User: The target is the purine-binding chemotaxis protein CheW from a Planctomycetota bacterium.

Target sequence: MTETTSRICTFRVNGLLLGLKVSDVQEVVKSQHITPVPLAPPIVLGLVNLRGLVLPAVNLKWRIGLQSTENDCGIHVVLRHGTELISLPVDSIEDVVTLDNHRRANPPENLHLSLRDACAAAWDLGNQLLLELDPERLIRQRDSENT

Starting nanobody, numbered sequentially: QVQLVESGGGLVQAGDSLRLSCAASGRTFSYDIDGWFRQALGKEREFVAVISLRNGRTYYTDSVKGRFTISRDNAKNTVYLQMNSLKPEDTAVYYCARLAFSSGGGGYYYNIHLYWGQGTQVTVSS

Folding the sequences together gives this model.
């Protein structure tokens, strides 16, 4: 109906302030354990058990071009993807913010390519930049002969 | 759409062997990973063995190395788990799984899907 503001669930990954529209987030889970799936491509960290429902955990750091660190228990943002759920490990959860849509901008052109590819928008908060991720782009991997 | 159907479970004695089968229907992709997972009563589901469709490499959890062998018949779209020298601690519901990487349309990217069978019970009595 009215689109004067957006509500963004915010979190940190390697110090970057990232976010997803609240409407794309199923829930936030603390102390979530990841069960490894050996031989999986790098985009997949493993599986998580959310109250009996088993979901893939996406390697968010790898997806956006950051160095992955081993952490098999931590905070996850559970993202809706079509009819399925995808778990995203993050370093820390921050506030849900309400932002004026007139201030929504394109992602900066000088971002690392993998990060920029995953972004839908950028928001200048005054003291830092919030990068809004695109859920659809986030969970895809570029097709190549040897990935 | 992939459907997975396990078979071959049962009640056996320690030291016996069983062979589990997982028949798959639907498309396969070169990067797909097939595997067996198990869930003992009161525990979380854990990986047992996986096989890469791309290059046939296998990987096993430590407690089954040397006793279990995962293999695949590509023509039948079927993955097997040969379980030898079974122990009471191998008792669990065994699940077949496929981590699939299908094209998302448009040609440059693929989507991640996780498929599960309904499970087959393996019970090993001492």
């Amino acid at each position: 109906m009215t689109e004067t503001t957006s509500r963004i669930c915010t979190f940190r990954v390697n110090g970057l302030l990232l976010g997803l529209k609240v409407s794309d987030v199923q829930e936030v889970v603390k102390s979530q354990h990841i069960t490894p799936v050996p031989l999986a491509p790098p985009i997949v960290l493993g599986l998580v058990n959310l109250r009996g429902l088993v979901l893939p955990a996406v390697n968010l750091k790898w997806r956006i071009g950051l160095q992955s660190t081993e952490n098999d228990c931590g905070i996850h943002v559970v993202l809706r993807h079509g009819t399925e759920l995808i778990s995203l490990p993050v370093d820390s959860i921050e506030d849900v913010v309400t932002l004026d849509n007139h201030r929504r901008a394109n992602p900066p052109e000088n971002l690392h390519l993998s990060l920029r590819d995953a972004c839908a928008a950028a928001w200048d908060l005054g003291n830092q930049l919030l990068l809004e991720l695109d859920p659809e782009r986030l969970i895809r991997q570029r097709d190549s002969e040897n990935t | 759409q992939v459907q997975l159907v396990e078979s071959g479970g049962g009640l056996v004695q320690a030291g016996d062997s069983l062979r589990l089968s997982c028949a798959a229907s639907g498309r396969t992709f070169s990067y797909d990973i097939d595997g067996w997972f198990r869930q003992a009563l009161g525990k979380e589901r854990e990986f047992v063995a996986v096989i890469s469709l791309r290059n046939g490499r296998t990987y096993y959890t430590d407690s089954v190395k040397g006793r279990f062998t995962i293999s695949r018949d590509n023509a039948k779209n079927t993955v097997y788990l040969q379980m030898n020298s079974l122990k009471p601690e191998d008792t669990a519901v065994y699940y077949c799984a496929r981590l699939a990487f299908s094209s998302g349309g448009g040609g440059y990217y693929y989507n991640i899907h996780l498929y599960w069978g309904q499970g087959t019970q393996v019970t090993v009595s001492s």

Model: All structures and effects here come from comparing computed models, not from measurements.

User: What's the binding verdict on V50W, in the binder's CDR2?

Model: Favorable: stronger predicted binding, so it carries forward. V50 rests on the target's P38 and L39, whereas W50 reaches V37. Binder I33 gains target A40, while framework F47 and W116 lose target P38 and L47 respectively. The large ring may suit this hydrophobic loop.

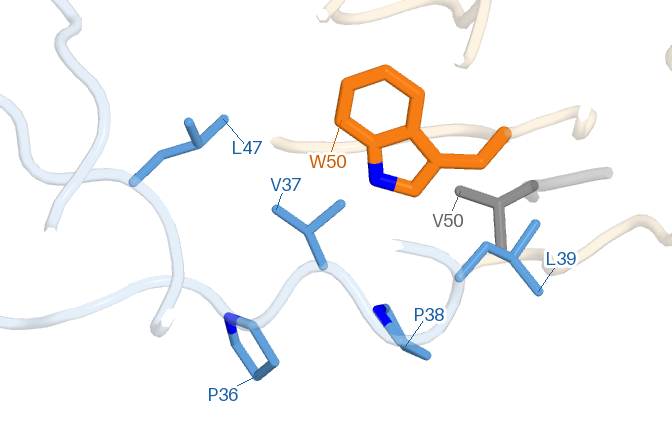
V50W near target V37, P38 and L39, with the old side chain gray, the new one orange and target residues blue. These views use one predicted model apiece and draw its polar contacts as dashes; the text counts only contacts that most of the models share.

User: Would Y109W, in CDR3, outcompete the running best?

Model: Plausibly not; they look evenly matched, so Y109 stays. Tyrosine lies against target Q141 and R142, with a backbone hydrogen bond to Q141. Tryptophan only grazes Q141, but a new contact between binder Y31 and target P41 may compensate.

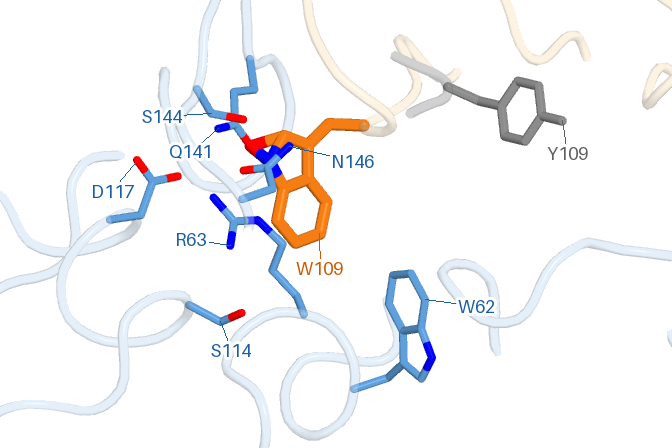
Y109W near target Q141 and S144, with the old binder overlaid on the new pose.

User: Where does I112T, also in CDR3, land relative to the running best?

Model: Far below it in the predictions. I112 sits against the target's I43, V44 and P56, and with threonine no reliable binding arrangement emerges. A smaller, polar side chain probably serves this greasy patch poorly.

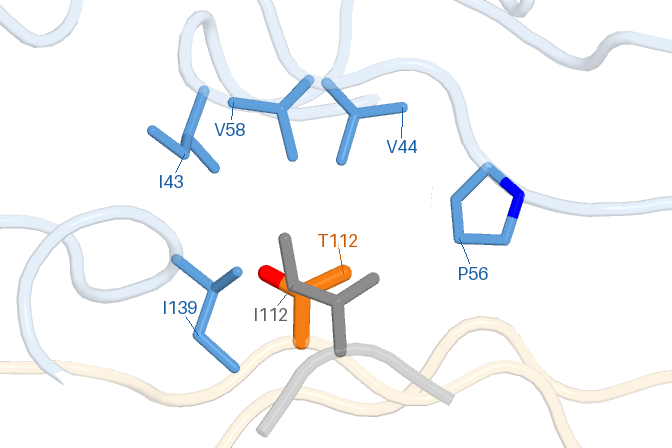
I112T with target I43, V44 and P56.

User: Assume I112Y is introduced. Is binding predicted to drop?

Model: Yes, it is. Tyrosine keeps target V44 and P56 but gives up I43, and binder Y59 loses target L39. A rigid ring seems to fit less well than an aliphatic chain.

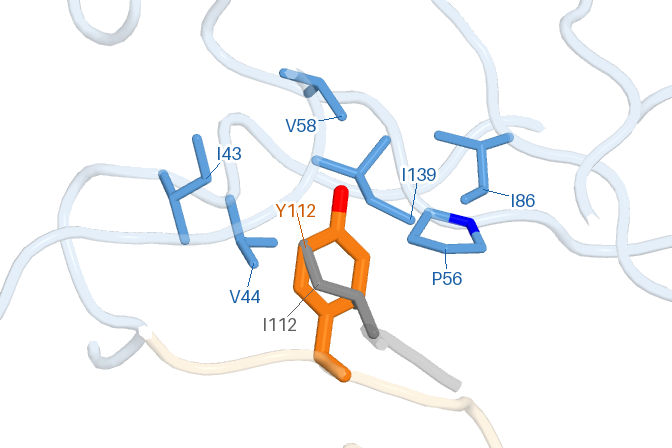
I112Y with target I43, V44 and P56.

User: What's the verdict on I33F, in CDR1?

Model: Unfavorable: weaker predicted binding. Both side chains touch target L39 and A40, so the contacts don't explain the loss.

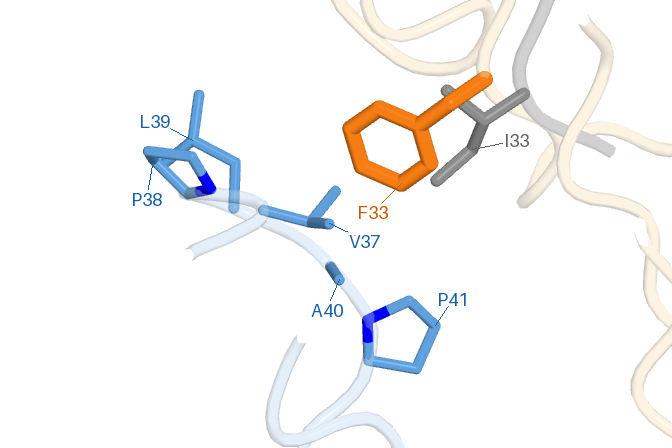
I33F with target L39 and A40.

User: Would Y59G in CDR2, together with Y108N in CDR3, outcompete the running best?

Model: No, plausibly it would lose. Y59 covers target P38 and L39, while glycine holds no lasting contact. Position 108 trades packing on target R142 for a backbone hydrogen bond with D143. Elsewhere, binder W50 gains P38 and Y109 hydrogen-bonds to R142, but I33 loses L39. Uncovering L39 may be the cost, though this step cannot separate the substitutions.

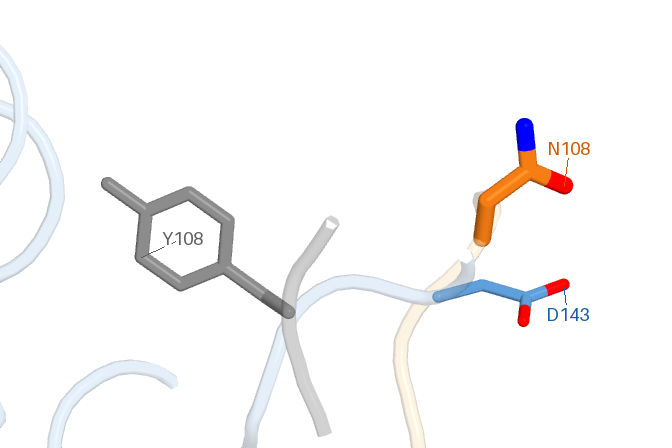
Y108N near target D143, with the old binder overlaid on the new pose.

User: Where does L99T, in CDR3, land?

Model: Far below the running best, by prediction. L99 leans on target V44, and the threonine variant finds no convincing placement. Leucine's nonpolar reach appears important.

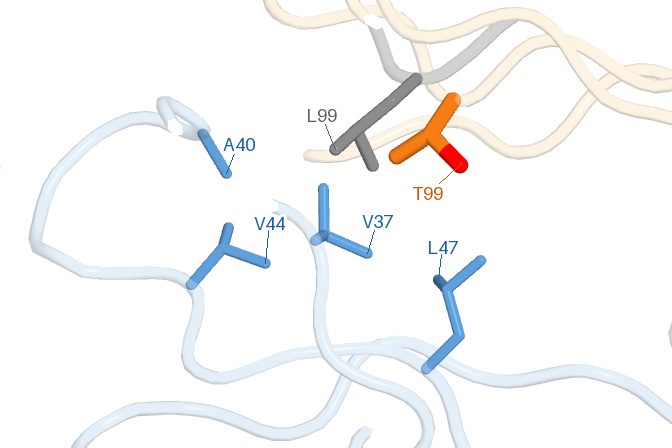
L99T with target V37, A40 and V44.

User: Assume S52I and R57P both enter CDR2. Is binding predicted to drop?

Model: Yes, it's predicted to drop. I52 touches target L39 as serine does, and P57 packs against it where arginine only brushes it. But binder I33 and Y59 both lose L39, even as I33 gains V37 and F37 gains V54. The pair may displace better partners for L39.

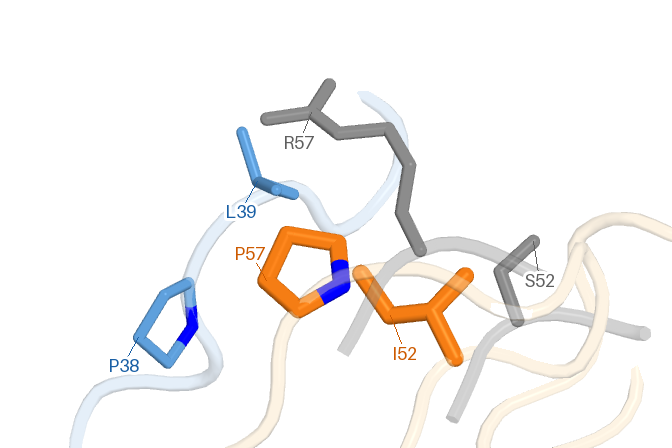
S52I and R57P with target P38 and L39.

User: What's the verdict on L99K?

Model: Unfavorable: much weaker predicted binding. Leucine's contact with target V44 gives way to a complex that cannot be modelled reliably. Lysine has length but brings charge, so with the threonine result, this suggests the spot needs a nonpolar side chain.

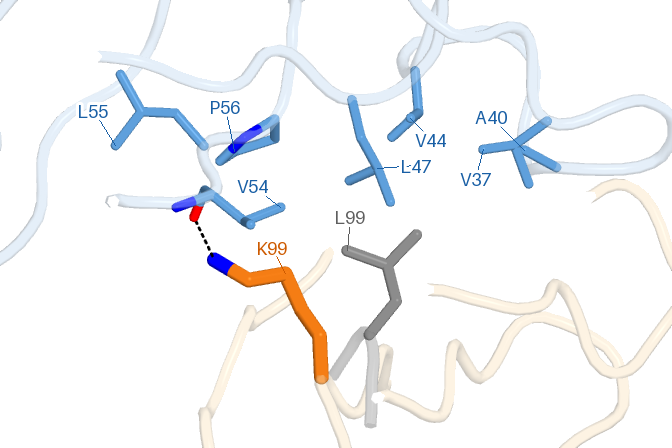
L99K with target V37, V44 and P56.

User: Would I112M outcompete the running best?

Model: Plausibly not; they look level, so I112 stays. Methionine retains target I43, V44 and P56 and adds I86, while binder Y31 gains P41 and Y108 gains Q141. A flexible hydrophobic chain seems acceptable, though the added contacts bring no clear benefit.

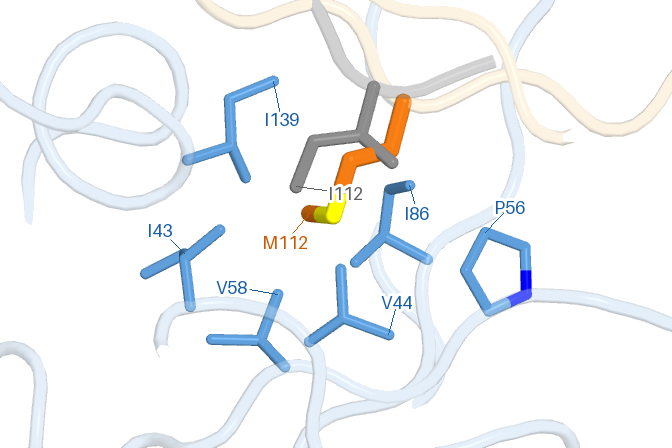
I112M with target I43, V44, P56 and I86.

User: Where does Y109I land?

Model: Above the running best in the predictions, so it is kept. Isoleucine preserves the packing and backbone hydrogen bond with target Q141 but releases R142. Binder Y31 gains D143 and Y108 gains Q141, while I112 loses V44. A compact side chain may let its neighbors settle against the target's tail.

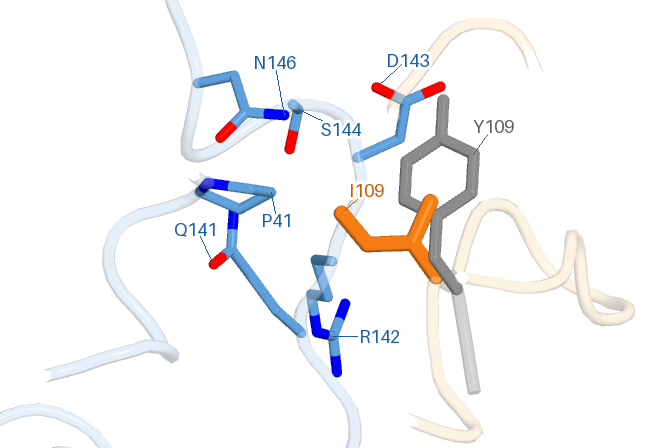
Y109I with target P41, Q141, R142 and D143.

User: Assume N111P is introduced in CDR3. Is binding predicted to drop?

Model: No, it's predicted to rise, and P111 joins the running best. Asparagine skims target H81 and I139, whereas proline sits on V44 and P56. Binder W50 gains L39 and Y110 gains I139, although binder F37, F47 and L99 lose target L47, T35 and V44 respectively. Proline probably suits the nonpolar patch and may stiffen the loop.

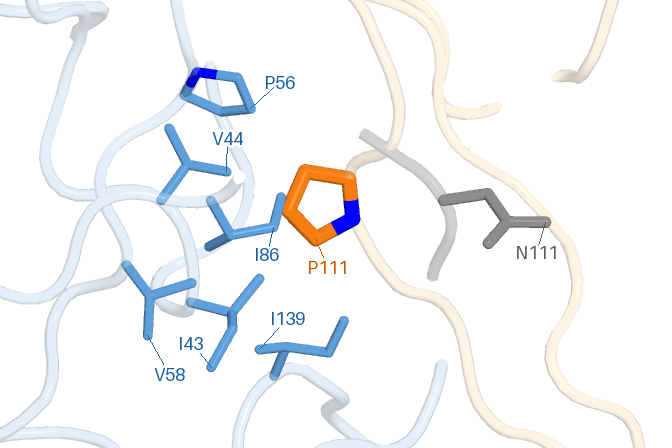
N111P near target V44 and P56, with the old binder overlaid on the new pose.

User: What's the verdict on Y31W with I33V, both in CDR1?

Model: Indifferent: no real predicted change, so neither is kept. W31 touches target P41 and D143 just as tyrosine does, while the shorter V33 holds L39 but loses A40. Binder L99 gains V37, and G106's backbone hydrogen-bonds to R142. Gains and losses may cancel.

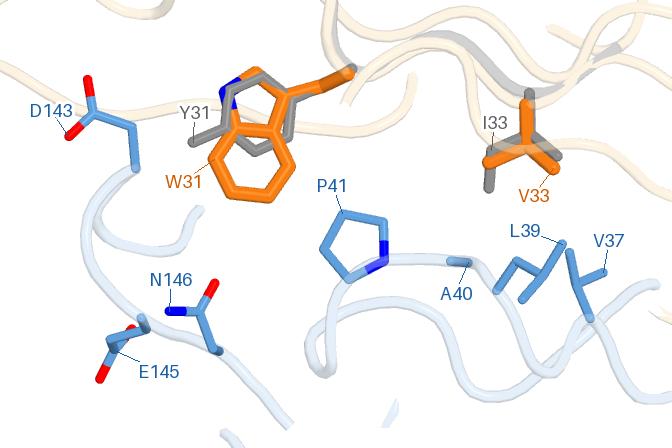
Y31W and I33V with target L39, A40, P41 and D143.

User: Would Y108W with L114F, both in CDR3, outcompete the running best?

Model: Yes, plausibly it would, and both carry forward. Each keeps its target partners: R140, Q141 and R142 for position 108, and L47 and V54 for 114. Binder I33 gains V37, and L99 gains V37 and P56. Larger rings may cover the same surfaces more fully, but neither can be credited alone.

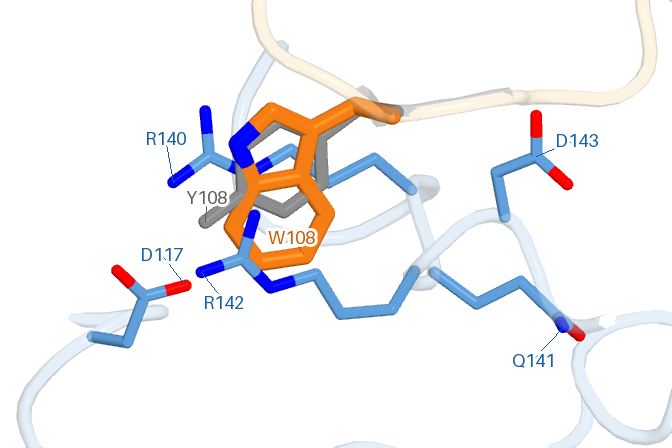
Y108W with target R140, Q141 and R142.

User: Where does T58R in CDR2, combined with I109N, land?

Model: Far below the running best, as modelled. Position 58 hardly meets target L39 either way. N109 keeps the backbone bond to Q141 but replaces packing on P41, Q141 and D143 with hydrogen bonds to the latter two. Binder Y31 loses its hydrogen bonds to D143 and S144's backbone, and I33 loses V37. Asparagine may compete with Y31 for D143, though R58 could also contribute.

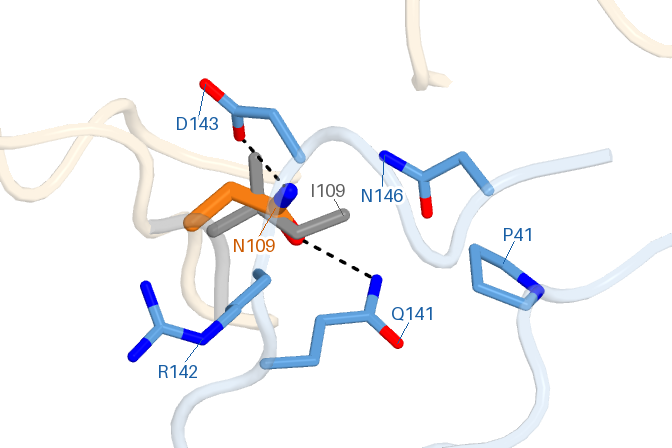
I109N with target P41, Q141 and D143.

User: Which design comes out best overall?

Model: The one carrying V50W, Y108W, Y109I, N111P and L114F. It is predicted to bind far better than the start, with a confidently modelled interface.

Final sequence: QVQLVESGGGLVQAGDSLRLSCAASGRTFSYDIDGWFRQALGKEREFVAWISLRNGRTYYTDSVKGRFTISRDNAKNTVYLQMNSLKPEDTAVYYCARLAFSSGGGGWIYPIHFYWGQGTQVTVSS

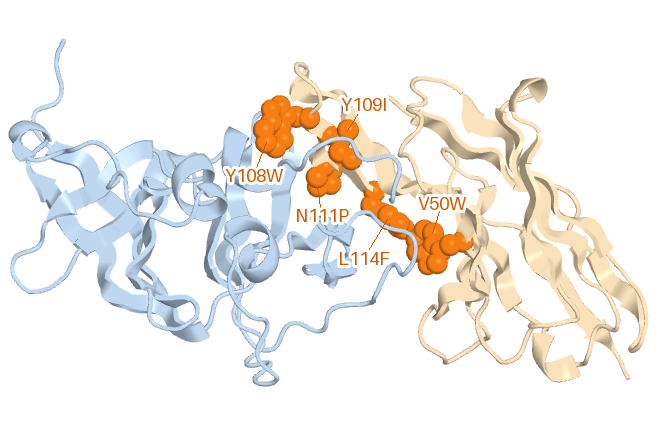
The final complex, with the target pale blue, the binder pale orange and the changed side chains as orange spheres.

User: What does this target want from a binder?

Model: The predictions favor broad hydrophobic coverage. Binder I33, W50 and Y59 cover the target's V37 to A40 loop. L99, F101 and P111 share the surface around target V37, P41, V44 and P56, while F114 and W116 meet the strand surface at target L47 and V54.

Along the target's R140 to S144 tail, they favor aromatic packing from W108 and Y110, and a compact hydrophobe at 109 whose backbone pairs with Q141. Polar anchors include binder Y31 to target D143 and binder H113 to target E84.

They disfavor polar or charged side chains at 99 and phenylalanine at 33. Position 112, varied only before P111 arrives, prefers isoleucine or methionine to threonine or tyrosine. Removing Y59, adding I52 and P57, or making 109 polar also looks risky, though that evidence comes only from paired substitutions.